The target is gluconokinase from Actinomycetes.

Target sequence: MSEAGRMRIVVMGVSGAGKSTVALALAARLGGVYLDADDLHDDAARAKMAAGVPLTDEDRAPWLGRVGLAFGTAGEKGPVVIACSALRRRYRDLIRAEATAPIFFAALELDEATLGKRMAARTDHFMPVALLASQLDTLEPLETDEWGVTVSTRDSVPEVVARIVAALPAQGTIEST

Starting binder sequence: QSLPLLTPDELADLFARVTSVEELRRSAERVEAQPLSKSDLIEIKRRTFQRMLQSDPDPEMVELVRDVFRYLIIRAQ

Co-folded model of the target and the binder:
């Protein structure tokens, strides 16, 4: 298998940063599959979210483990791109702990102009402004020892995807060593 | 009122073509009027995003559509 055929990527960032759009376009660009980490919550976590009860880190741990495991179950079909907020370093470490291969993190950095546009388009029913502020307070940027790239969402989606692809291993670089 | 049940592809077409918050709200109401499971909604979401990607969508609308599906999926049986 080529390295491109086994790429395992998390597109991370706060809600409203464009994770789904970028992850979809990236998966299409790589010929892989898109998954949304929010679809991997169990019934207990879904019940808490439906009731408006915040999830604890204890609630998140099994979910983040399932995110890591999903790379294995989906990876036989080619590259896997998962949209997941992954806001704290320890969440990213939990994802890595359950994965069978290294995970590349593409962190979407929300700039001021994009934040303003996102806030103006939102409604309270689907994404409260307070939730976004809480996620911004929670966000721990990628650290220098983390395999990944941070890209600004100021650029167009194709430009963001191109910058992520440029940071991945080059085609045909998977050599036996 | 007796609205016809829409297929997953018809629902995906409906969501992929929204251009306003009001259209998005009406599309969500069509979904809530049908007996759809969590797995049905995840499949409809997948088909919706495939269609949107082909049409060079407004990124803000993609994210709003995603937020609506998150809401619907959380509440599904």
């Amino acid at each position: 298998m080529s390295e491109a055929g086994r790429m395992r990527i998390v597109v991370m960032g706060v809600s409203g940063a464009g994770k789904s759009t970028v992850a979809l376009a990236l998966a299409a660009r790589l010929g892989g599959v898109y998954l949304d980490a929010d679809d991997l919550h169990d019934d207990a976590a879904r019940a808490k979210m439906a009731a408006g009860v915040p999830l604890t880190d204890e609630d998140r741990a099994p979910w983040l483990g399932r995110v890591g495991l999903a790379f294995g179950t989906a990876g036989e079909k080619g590259p896997v791109v998962i949209a997941c907020s992954a806001l704290r370093r320890r969440y990213r470490d939990l994802i890595r702990a359950e994965a069978t291969a290294p995970i590349f993190f593409a962190a979407l950095e929300l700039d001021e102009a994009t934040l303003g546009k996102r806030m103006a388009a939102r409604t309270d029913h689907f994404m409260p402004v307070a939730l976004l502020a809480s996620q911004l307070d929670t966000l721990e940027p990628l650290e220098t020892d983390e395999w990944g790239v941070t890209v600004s969402t100021r650029d167009s989606v194709p430009e963001v995807v191109a910058r992520i692809v440029a940071a991945l291993p080059a085609q045909g670089t998977i050599e036996s060593t | 009122q007796s609205l016809p049940l829409l297929t997953p592809d018809e629902l995906a077409d409906l969501f992929a073509r929204v251009t306003s918050v009001e259209e998005l709200r009406r599309s969500a109401e069509r979904v809530e009027a049908q007996p759809l499971s969590k797995s049905d909604l995840i499949e409809i979401k997948r088909r919706t995003f495939q269609r949107m990607l082909q049409s060079d969508p407004d990124p803000e609308m993609v994210e709003l559509v995603r937020d609506v599906f998150r809401y619907l999926i959380i509440r599904a049986q």

All structures and outcomes here come from computational prediction, and none has been tested experimentally.

What happens when the binder takes P59E and E63P together in helix 4? The pair is predicted to impair binding severely relative to the parent, the best design so far, which stays in place unless a variant beats it. Pro59 rests against target Val157, while Glu63 touches target Gly18 and hydrogen bonds to Thr21. The variant has no reliable placement. Proline cannot make those side-chain bonds and may distort the helix, but either mutation could be responsible.

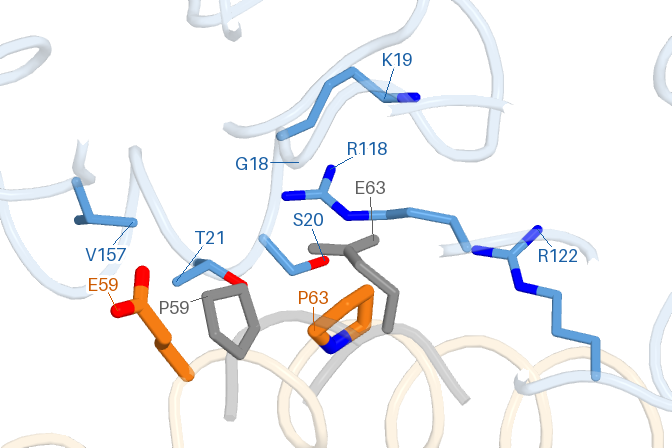
P59E and E63P near target Gly18, Thr21 and Val157, with old side chains gray, new ones orange and target residues blue. Each close-up shows one of several predicted models, with close polar atoms joined by dashes; a bond that most other predictions lack is treated as absent in the text.

How does Y71I, also in helix 4, fare? The calculation disfavors it. Tyr71 lies against target Phe126, and with isoleucine the binder's position becomes uncertain. A short, branched side chain probably covers that ring less well than another aromatic does.

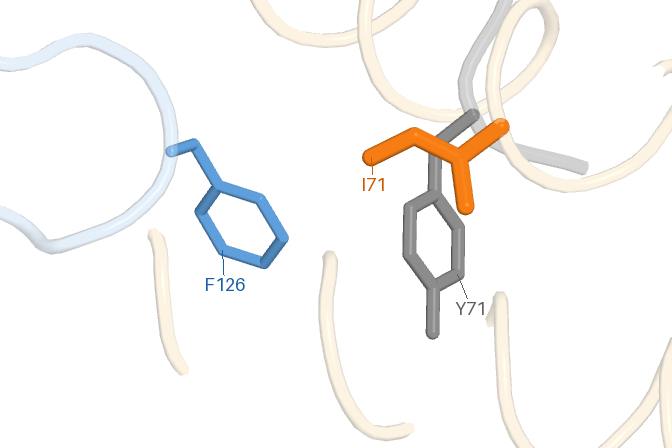
Y71I beside target Phe126.

What does K45E do in helix 3? It is strongly disfavored. Lys45 forms salt bridges with target Asp36 and Asp39, and the variant yields no dependable complex. Glutamate would put a negative charge beside two others, likely turning attraction into repulsion.

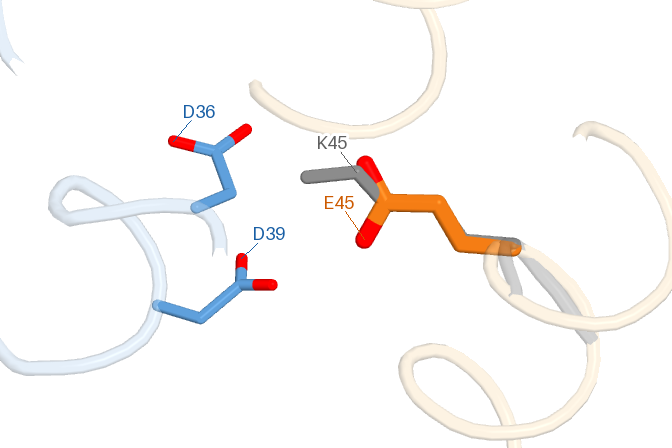
K45E overlaid on the parent's pose, with target Asp36 and Asp39.

What is the effect of E63D? This mutation is predicted to impair binding. Glu63 hydrogen bonds to target Thr21, including its backbone, whereas the aspartate variant cannot be placed with confidence. The charge is the same, so being one carbon shorter may leave the carboxylate out of reach.

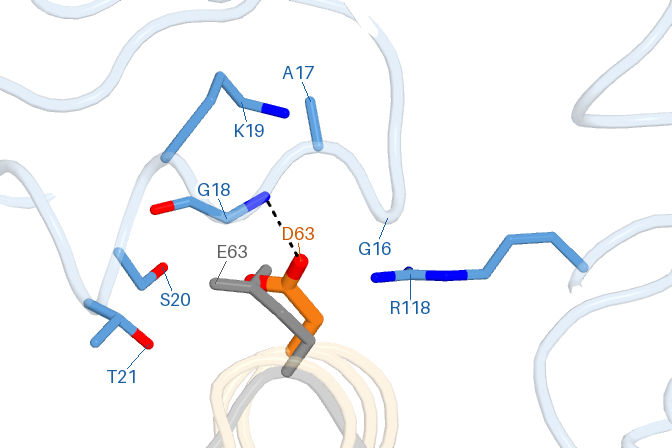
E63D near target Gly18, Lys19, Ser20 and Thr21.

How does the calculation treat I73E, late in helix 4? It disfavors the variant heavily, leaving the docking unresolved. Ile73 takes part in a backbone hydrogen bond with target Arg46. Glutamate could in principle keep such a bond, so that contact does not explain the result.

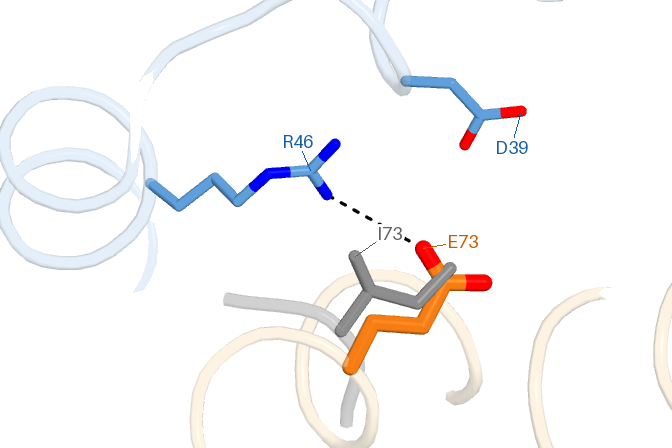
I73E with target Asp39 and Arg46.

What about K45N? A large loss in binding is predicted. The lysine's salt bridges to target Asp36 and Asp39 are unavailable to a short, neutral asparagine, and no clear binding mode emerges. This suggests that avoiding repulsion is not enough and that the positive charge itself contributes.

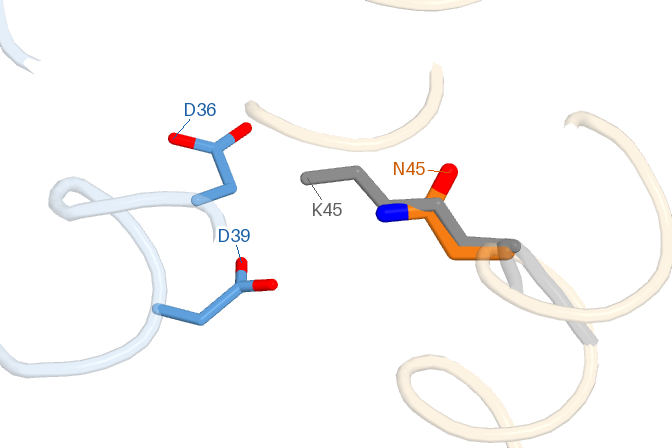
K45N superimposed on the parent's pose, with target Asp36 and Asp39.

What follows from combining K38F in helix 3 with R70H in helix 4? The calculation favors the pair, and this variant becomes the parent. Lys38 held a positive charge close to target Arg46; phenylalanine keeps the packing without that repulsion. Arg70 had a salt bridge to target Asp38, while histidine instead nestles against Asp38 and Met49. Elsewhere, binder Pro59 gains a backbone hydrogen bond with target Thr21, and binder Ala76 loses one with Arg46. Relieving the repulsion is a plausible benefit, but neither mutation is tested alone.

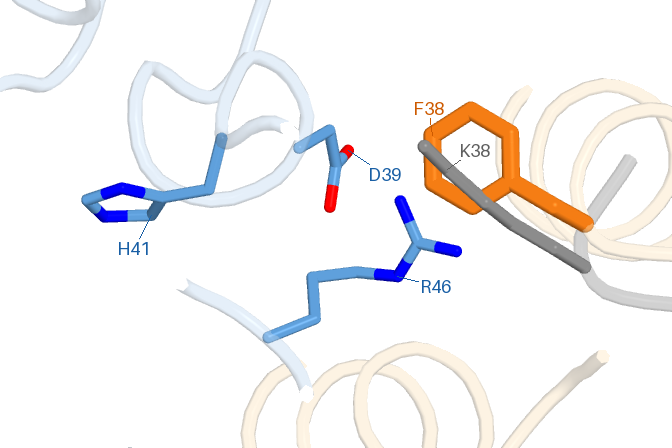
K38F near target Asp39, His41 and Arg46.

How do P59I and V62G fare together in helix 4? They are predicted to impair binding. Isoleucine still touches target Val157 but lacks Pro59's backbone hydrogen bond with Thr21. Glycine gives up Val62's packing on Thr21, and binder Phe49 loses touch with target Tyr34. The interface appears to loosen, though the two mutations' shares cannot be separated.

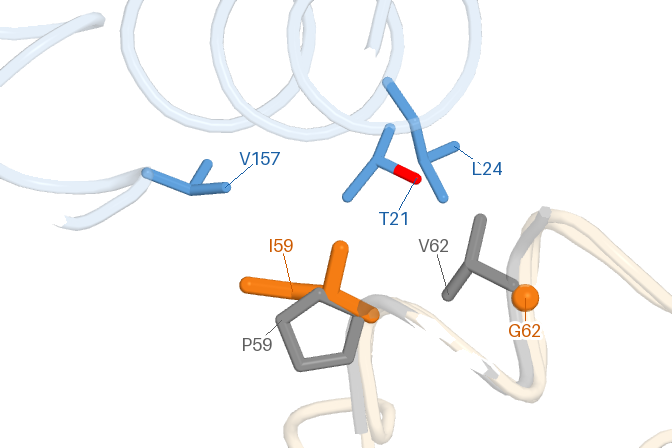
P59I and V62G with target Thr21, Leu24 and Val157.

What does the calculation make of F49V in helix 3? It disfavors the mutation by a wide margin. Phe49 sits against target Leu24 and Tyr34, and the valine variant finds no convincing position. Valine is also hydrophobic, but probably too small to span both residues.

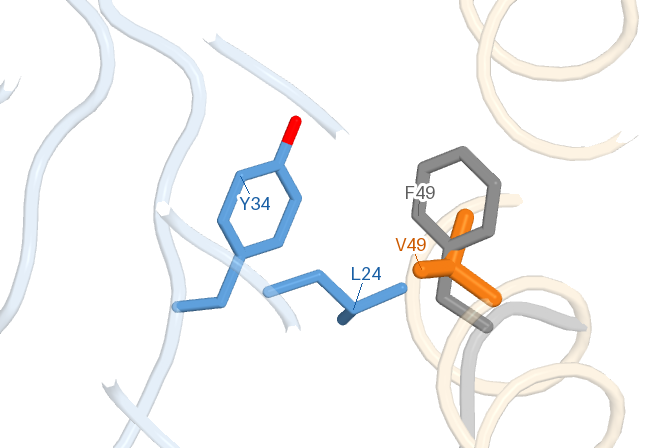
F49V laid onto the parent's pose, with target Leu24 and Tyr34.

What happens with E63K? Binding is predicted to be severely impaired, and the complex becomes uncertain. Glu63 accepts hydrogen bonds at target Thr21, near the start of a helix, where exposed backbone amides generally suit a negative charge. Lysine's positive, hydrogen-donating tip is likely a poor match.

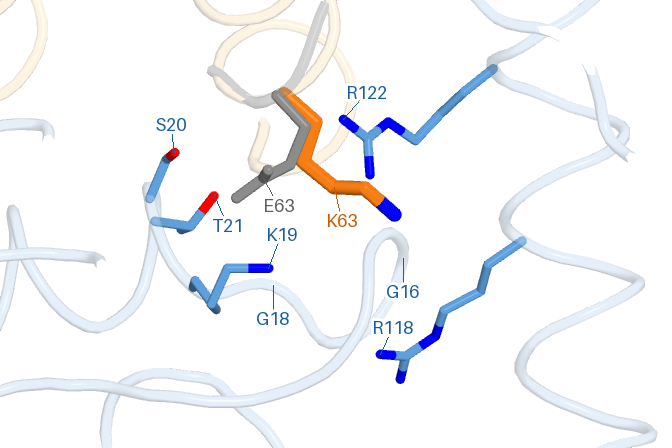
K45's helix partner position 63, showing E63K on the parent's pose near target Gly18, Ser20, Thr21 and Arg122.

How does K45Y compare with the parent? It is strongly disfavored, with no trustworthy arrangement of the two chains. Tyrosine offers bulk and a hydroxyl but cannot reproduce lysine's salt bridges to target Asp36 and Asp39. Together with the glutamate and asparagine results, this points to a need for positive charge.

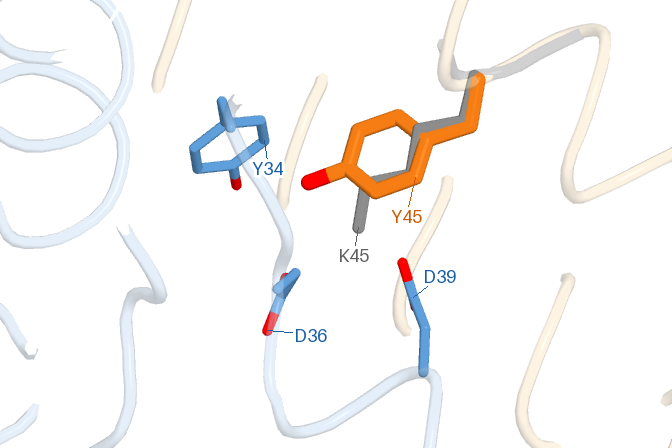
K45Y overlaid on the parent's pose, with target Tyr34, Asp36 and Asp39.

What comes of V62P? The calculation predicts a large drop in binding. Proline still touches target Thr21, as valine did, but binder Pro59 loses its packing on target Val157 and binder Glu63 loses a hydrogen bond to Thr21. Proline may reshape this part of helix 4 enough to displace its neighbors.

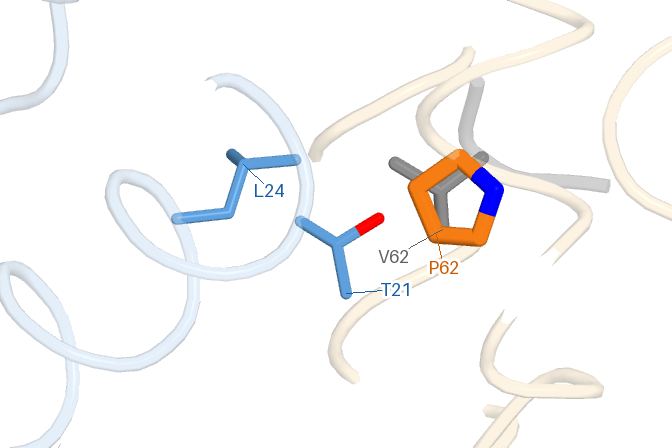
V62P beside target Thr21 and Leu24.

What if the binder takes V21T in helix 2 and A76W in its terminal loop? This combination is heavily disfavored. Neither Val21 nor Ala76 touches the target consistently in the parent, and the variant cannot be docked reliably. The contacts reveal neither the cause nor which mutation matters.

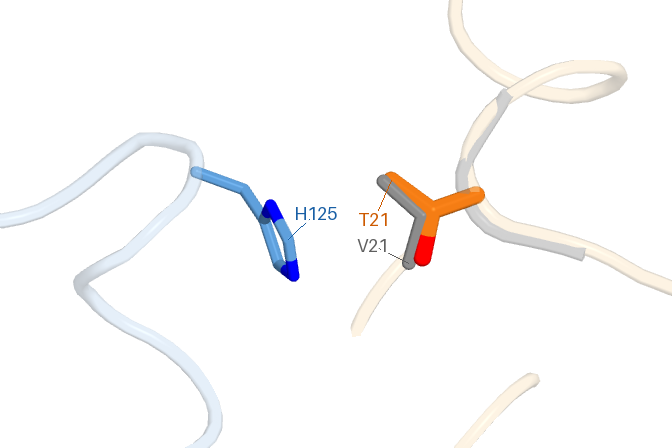
V21T superimposed on the parent's pose, near target His125.

Where does E63Q leave the design? It is predicted to impair binding greatly. Glutamine has the length of Glu63 and can form hydrogen bonds, yet the arrangement at target Gly18 and Thr21 gives way to an uncertain complex. Taken with the aspartate result, this suggests the site wants both negative charge and reach.

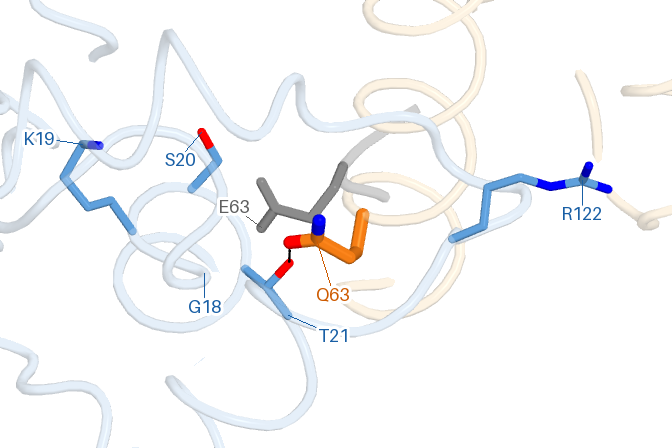
E63Q near target Gly18, Ser20, Thr21 and Arg122.

What is the outcome of V68A in helix 4? It is predicted to improve binding and is carried forward. Alanine keeps valine's contact with target Phe126, and the binder's own Leu24 and Ala28 now meet that ring too. The smaller side chain may let Phe126 settle between helices 2 and 4. The gain comes despite binder Arg66 now lying near the like-charged target Arg122.

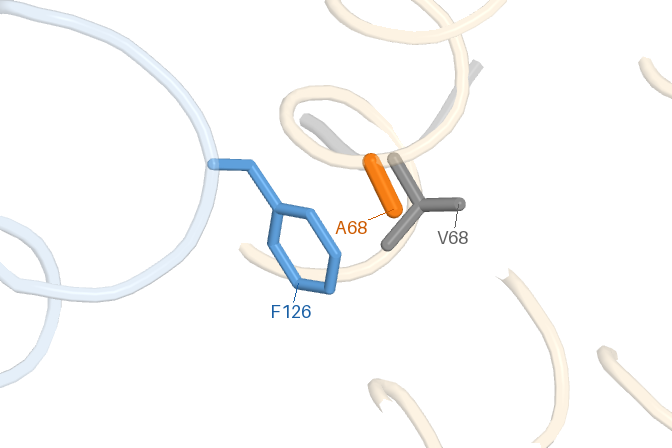
V68A beside target Phe126.

What does R26A do in helix 2? The calculation favors it, so it joins the parent. Neither arginine nor alanine has a lasting contact with the target here, leaving the gain unexplained by the interface. An indirect effect through helix stability or overall charge is possible.

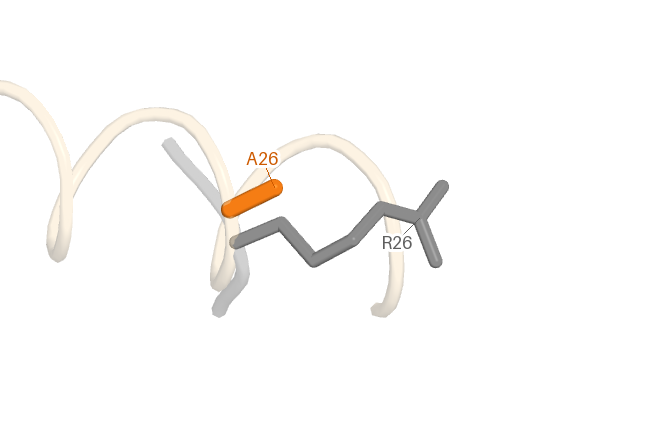
R26A, with no target residue close enough to be drawn.

How do Q54Y in helix 3 and V62I in helix 4 fare as a pair? They are disfavored. Position 54 stays without a regular target partner, and isoleucine packs against target Thr21 just as valine does. These contacts do not account for the loss, which could come from either mutation.

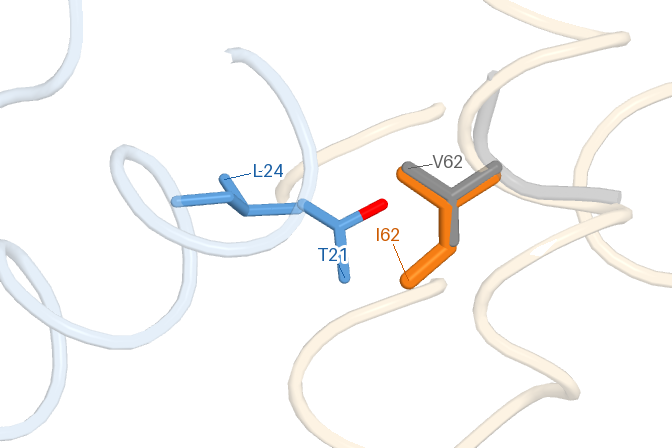
V62I beside target Thr21 and Leu24.

The best design overall carries K38F, R70H, V68A and R26A. The calculation favors it strongly over the start and models its interface with confidence.

Final binder sequence: QSLPLLTPDELADLFARVTSVEELRASAERVEAQPLSFSDLIEIKRRTFQRMLQSDPDPEMVELVRDAFHYLIIRAQ

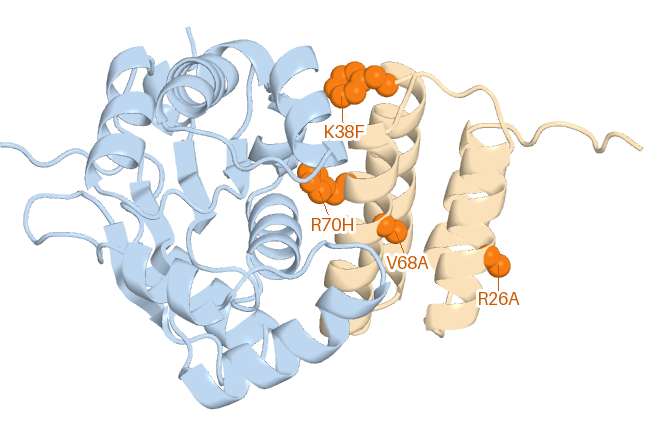
The final complex, with the target pale blue, the binder pale orange and side chains that differ from the start as orange spheres.

The predictions favor a binder that matches this target's charges closely. Position 45 wants a positive side chain, here lysine, for target Asp36 and Asp39. Position 63 wants glutamate, long and negative, at target Gly18, Ser20 and Thr21. Binder Arg66 and Asp67 add salt bridges, to target Asp36 and Asp38 and to Arg122 respectively, though neither was varied.

Among the packing positions, the calculation prefers aromatic rings at 49, against target Leu24 and Tyr34, and at 71, against target Phe126. A small alanine at 68 seems to leave room for Phe126. Phe38 by target Arg46 and His70 by target Asp38 and Met49 are favored as a pair, and Pro59 and Val62 are best kept near target Thr21 and Val157.

The predictions argue against neutralizing or reversing the charges at 45 and 63, shortening Glu63, replacing the rings at 49 and 71 with small branched side chains, and introducing proline at 62 or glutamate at 73.